Designing a minibinder against a folate-pathway diphosphokinase

The target was 2-amino-4-hydroxy-6-hydroxymethyldihydropteridine diphosphokinase from Chloroflexota, an enzyme of folate biosynthesis. The site covered one face of a helix, the neighbouring strand and nearby loops.

Target sequence: MVFPILLGLGSNLGDRFNNLCSAIEAMTPEIMVQTISPTYETQPLYVTQQPEFLNLLVRANTTLSPISLLASIKALETKLGRKPSARFGPRAIDIDIIDYNSQILNLENLITPHPRMHERLFVLRPLIDIAPNWIHPRTCKTVQQLIDDLSNPGLVKHYTHSPLNKSEQ

The starting binder had 65 residues in three helices: EPSPEEIALARLLLRLERRWLRRARRARESGDGDANLAELLRAFLESPTVRYYISIFERIERRRR

Its first helix lay along target F17, C21, I24 and E25, while its second met target Q34 and N61. All structures and binding outcomes here were computed, and none was measured.

The first design carried L16->V + L37->H. Binder L16, in helix 1, had rested on target V33, and L37, in helix 2, had grazed target M32. Predicted binding improved greatly, and this became the current lead. The pose shifted: V16 lay against target E25, T28 and M32, while H37 only brushed target E30 and T63. Binder P4 and E5 reached target H161, and R19 formed a salt bridge with target E25. The smaller valine may have let the helix settle differently, though neither mutation was tested alone.

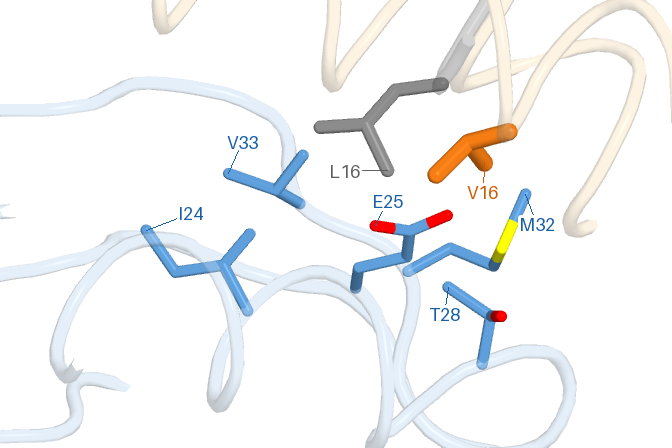
L16->V beside target E25, T28, M32 and V33, with the old side chain gray, the new one orange and target residues blue. Only one of the repeated predictions is pictured each time, with dashes for its possible hydrogen bonds; the discussion ignores those that don't recur across predictions.

Next came E5->I + W20->T + T49->R. Binder E5 had touched target F17 and Y159 and hydrogen-bonded to the H161 backbone. W20 had covered target T28 and P29, hydrogen-bonding to T28, and T49 in helix 3 had met target T35. The predicted outcome was a large loss of affinity, with no reliable pose. Losing the broad tryptophan ring or the polar group at position 5 could have been responsible.

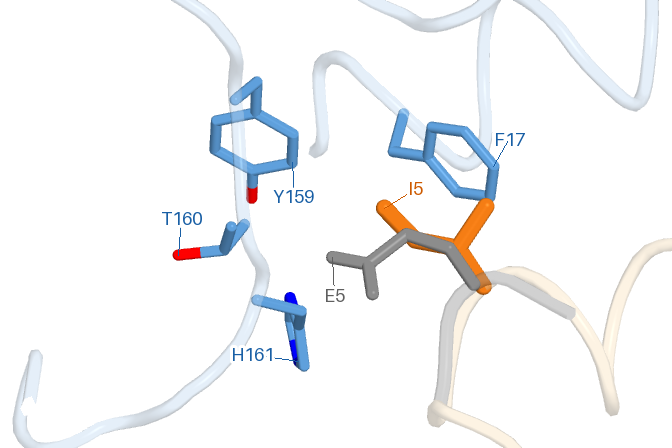
E5->I overlaid on the lead's pose, near target F17, Y159 and H161.

E5->Y + N36->T + V50->F changed the same glutamate and two other positions. Binder N36 had hydrogen-bonded to the target M1 backbone and touched T63, while V50 had skimmed target V33. After these mutations, computed affinity was much lower, and the binder could not be placed with confidence. The added rings may have been too bulky.

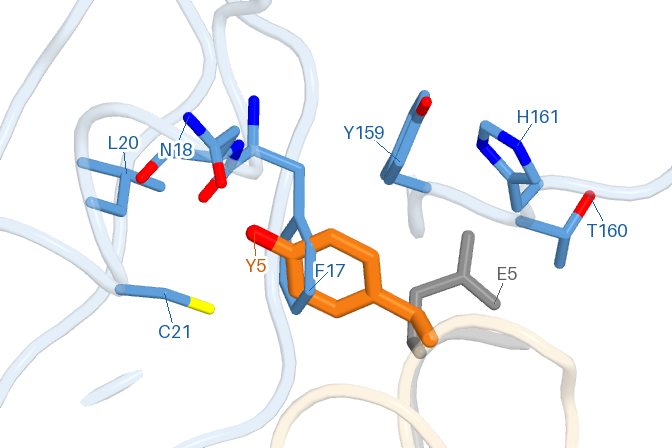
E5->Y overlaid on the lead's pose, near target F17, C21, Y159 and H161.

In R19->H + E39->W + A43->Q, the binder's R19 had paired with target E25, E39 had touched target V2, and the A43 backbone had hydrogen-bonded to target Q34. Modelled binding worsened sharply, leaving no dependable pose. Histidine, short and mostly neutral, was an unlikely substitute in the salt bridge, and the larger helix 2 residues may have added crowding.

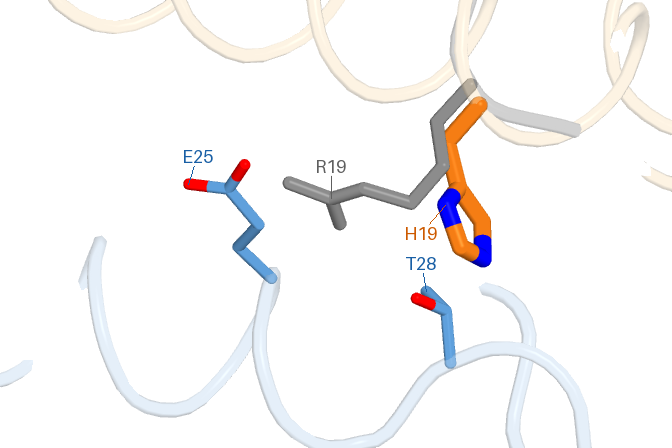
R19->H overlaid on the lead's pose, near target E25 and T28.

E5->L + V16->K altered the binder's contacts with target F17, Y159 and H161 and with target E25, T28 and M32, respectively. The prediction was a large loss of affinity, without a settled pose. Leucine offered no polar group, and lysine may have been too long and charged for the valine's place.

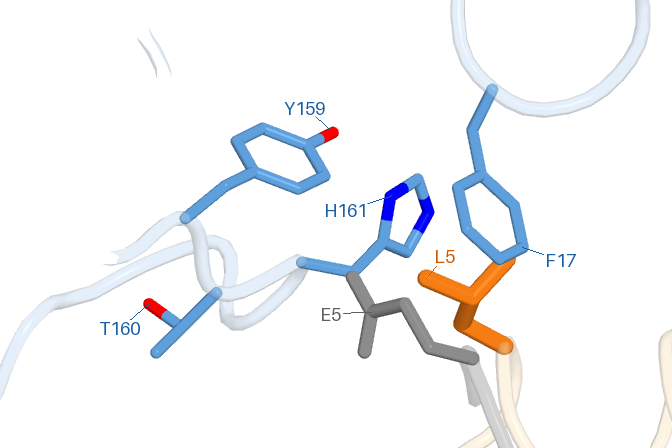
E5->L overlaid on the lead's pose, near target F17, Y159 and H161.

R15->N + L40->F replaced another salt-bridge partner of target E25, along with a leucine nestled among target V2, E30, M32, N61, T62 and T63. Afterwards, expected affinity was far lower, and no clear pose emerged. Asparagine lacked arginine's charge and reach, and a rigid ring may not have fitted the leucine's niche.

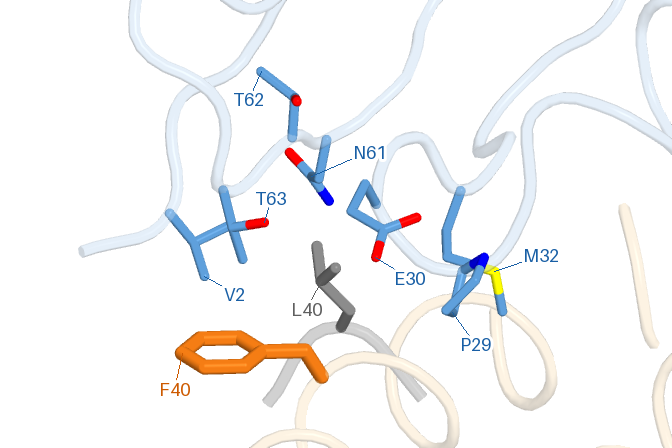
L40->F overlaid on the lead's pose, among target V2, E30, M32, N61 and T63.

R15->Y + W20->F changed the binder residues facing target E25 and target T28 and P29. Predicted binding worsened greatly, and the placement was uncertain. Tyrosine could not form the salt bridge, and phenylalanine lacked tryptophan's hydrogen-bond donor, so either might have mattered.

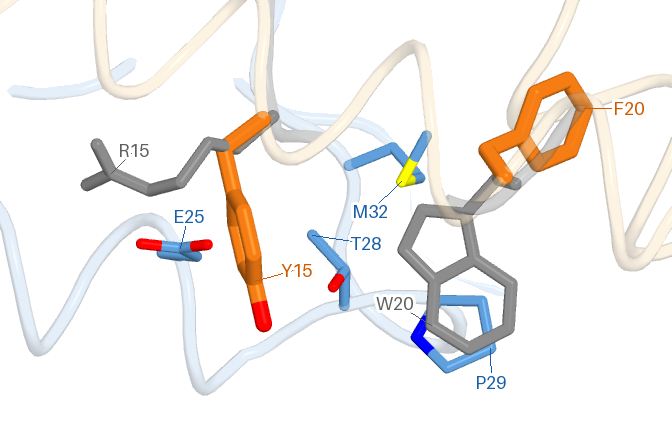
R15->Y + W20->F overlaid on the lead's pose, near target E25, T28 and P29.

L9->A + W20->L paired another change to that tryptophan with one at binder L9, which had leaned on target F17. The computed result was a large loss of affinity, again without a trustworthy pose. Both mutations removed nonpolar surface. Like threonine and phenylalanine, leucine was smaller than tryptophan and probably covered the target loop less well.

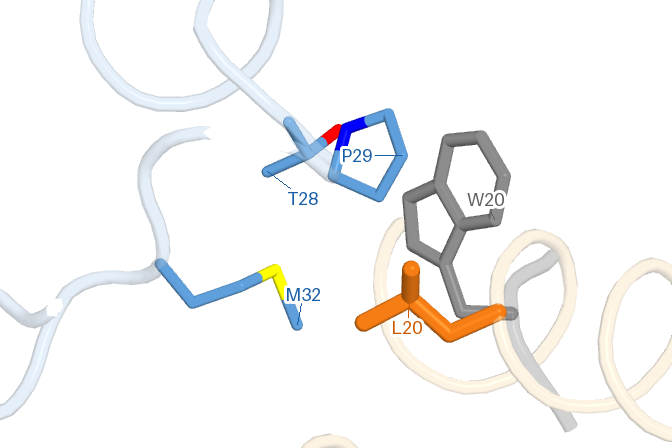
W20->L overlaid on the lead's pose, near target T28, P29 and M32.

E5->Q + L13->F + N36->A revisited the binder contacts around target F17 and M1, and changed L13, which had lightly touched target V33 and I36. After these mutations, predicted affinity was higher, and this design became the current lead, retaining V16 and H37. Q5 stayed against target F17 and Y159 without the H161 hydrogen bond, F13 only grazed target V33, and A36 rested on target M1. Binder L9 and Y53 picked up target I36, and L41 met target M32, although V16 lost touch with target E25 and M32. Glutamine kept glutamate's shape and polarity, and alanine may have favored the helix, but the credit could not be divided.

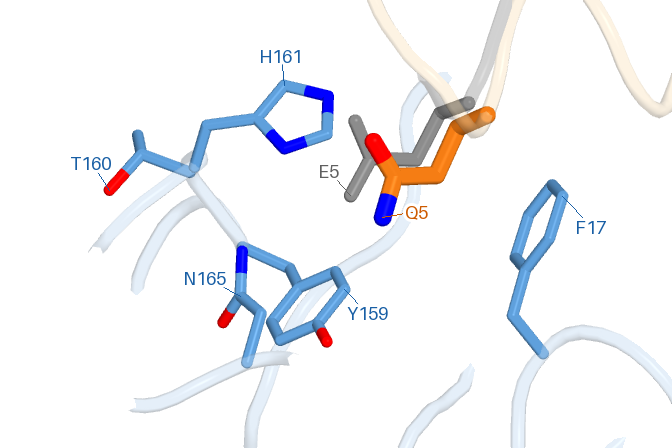
E5->Q beside target F17, Y159 and H161.

S3->R + P4->A changed the start of helix 1, where both binder residues had touched target H161. Modelled binding worsened substantially. R3 barely reached target T160, while A4 met target H161 and P163. Binder A8 and L9 lost target F17, and Q5 lost target Y159. Serine followed by proline often starts a helix well, so replacing them may have unsettled this end.

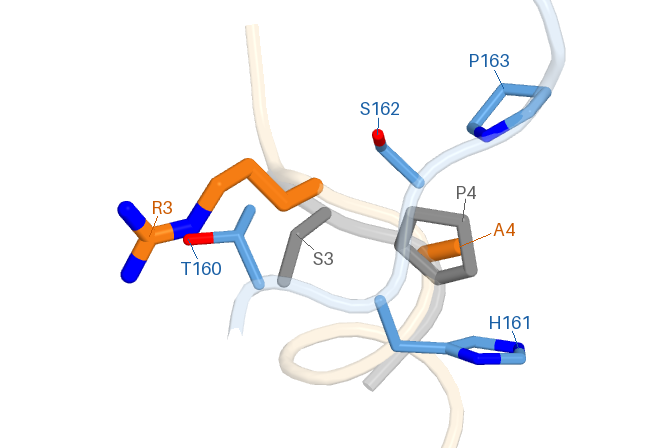
S3->R + P4->A beside target T160, H161 and P163.

In V16->I + R19->K, the binder's valine had touched target T28 and its arginine had paired with target E25. The predicted outcome was essentially no change in affinity, and the current lead stayed. I16 touched both target residues, whereas K19 had no lasting contact. Either the extra packing offset the lost salt bridge, or that bridge mattered little.

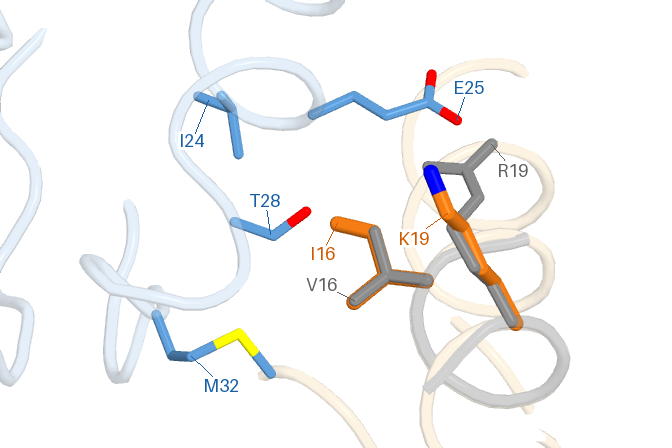
V16->I + R19->K beside target E25, T28 and M32.

R19->K + A43->E combined the same lysine with a change at the alanine whose backbone had bonded to target Q34. After this pair, computed affinity was much lower, with no credible pose. Since lysine had just been tolerated, suspicion fell on the glutamate, which perhaps did not fit so close to the target strand.

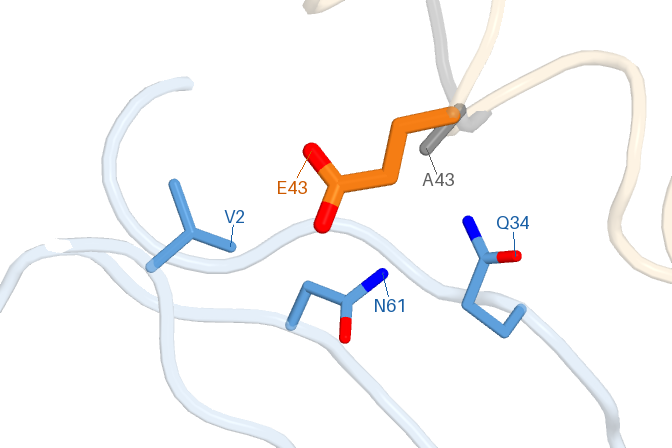
A43->E overlaid on the lead's pose, near target V2, Q34 and N61.

V16->I + R23->Y changed the valine on target T28 and a helix 1 arginine that had no persistent contact. Predicted binding worsened. I16 met target E25 and Y23 met target P29, but binder Q5, A8 and L9 lost contacts with target Y159, F17 and I36, respectively. The new ring may have nudged the helix out of place, though its effect was not isolated.

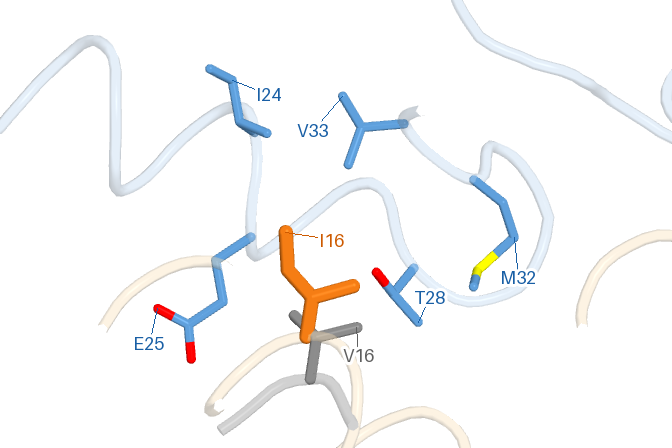
V16->I beside target E25, T28 and M32.

Q5->I + A36->G + L40->M altered the binder's contacts with target F17 and Y159, with M1, and with the niche around N61. The prediction was a large loss of affinity, and no firm pose was found. Position 5 again lost its polar group, and glycine may have loosened helix 2.

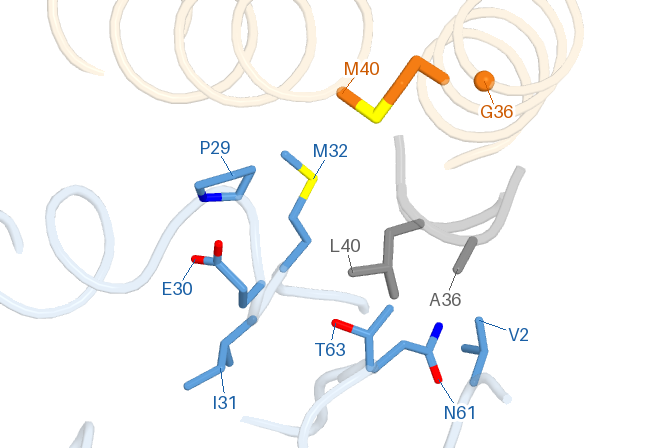
A36->G + L40->M overlaid on the lead's pose, near target V2, E30, N61 and T63.

R19->K + L40->M changed the binder residues at target E25 and in that same niche. Afterwards, expected affinity was lower. K19 touched target T28 in place of its salt bridge, and M40 kept most of the leucine's neighbours, trading target E30 for M32. Binder W20 lost its hydrogen bond to target T28. Flexible methionine may have seated the binder less well, given the earlier tolerance of lysine.

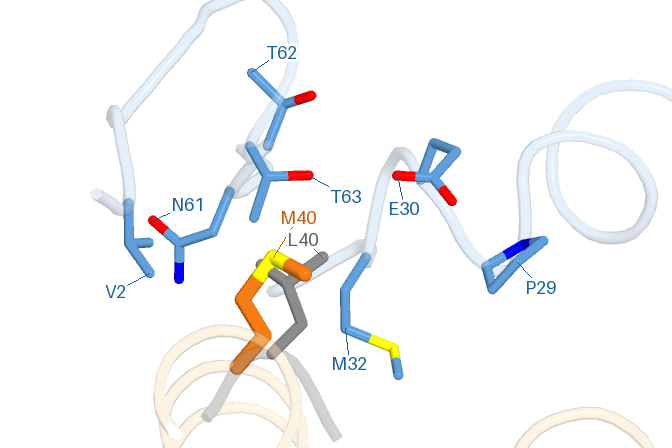
L40->M among target V2, M32, N61, T62 and T63.

In E17->R + T49->Q + F57->Y, only binder T49 had made a steady contact, with target T35. Modelled binding held about level, and the current lead was kept. R17 and Y57 stayed clear of the target, while Q49 added contacts with target I36 and L164 and hydrogen-bonded to the I36 backbone. Binder A43 lost its bond to target Q34, so gains and losses may have cancelled.

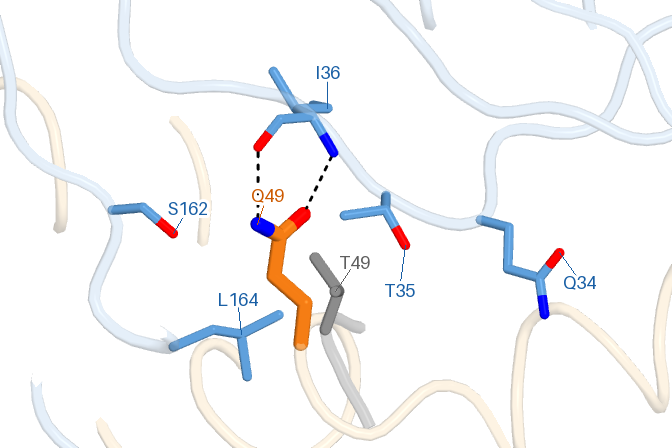
T49->Q beside target T35, I36 and L164.

R11->Y + A43->E changed a binder arginine with no regular contact and the alanine next to target Q34. The predicted outcome was a large loss of affinity, without a convincing pose. As A43->E had fared similarly with a different partner, it was the likelier cause.

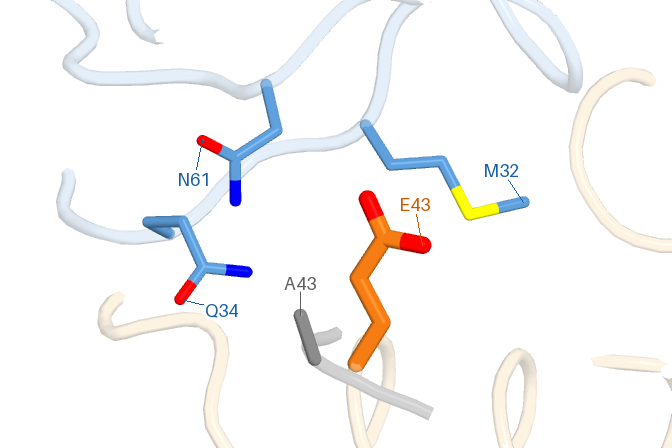
A43->E overlaid on the lead's pose, near target M32, Q34 and N61.

The best design overall carried E5->Q + L13->F + L16->V + N36->A + L37->H. It had a confidently modelled interface and was predicted to bind far better than the starting binder.

Final sequence: EPSPQEIALARLFLRVERRWLRRARRARESGDGDAAHAELLRAFLESPTVRYYISIFERIERRRR

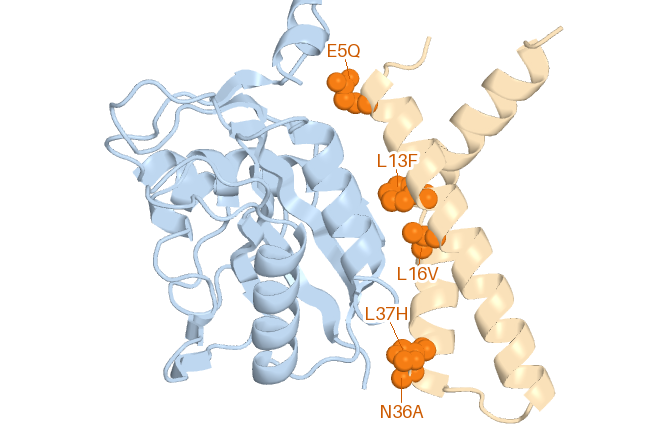
The final complex, with the target pale blue, the binder pale orange and side chains differing from the start as orange spheres.

Although mutations were always tested in groups, the predictions favored a recognizable interface. On binder helix 1, they favored S3 and P4 at target H161, a polar glutamine at position 5, and L9 and L12 against target F17, C21 and I24. Further along, they favored R15 paired with target E25, a compact branched residue at 16, and W20 over target T28, P29 and M32. R19 also paired with target E25 but appeared more replaceable. On helix 2, they favored leucine at 40 in the target's V2 and N61 niche and alanine at 43 beside target Q34. The choices to avoid, by these predictions, were hydrophobic or aromatic residues at binder position 5, uncharged ones at 15, lysine at 16, smaller ones at 20, phenylalanine or methionine at 40, and glutamate or glutamine at 43.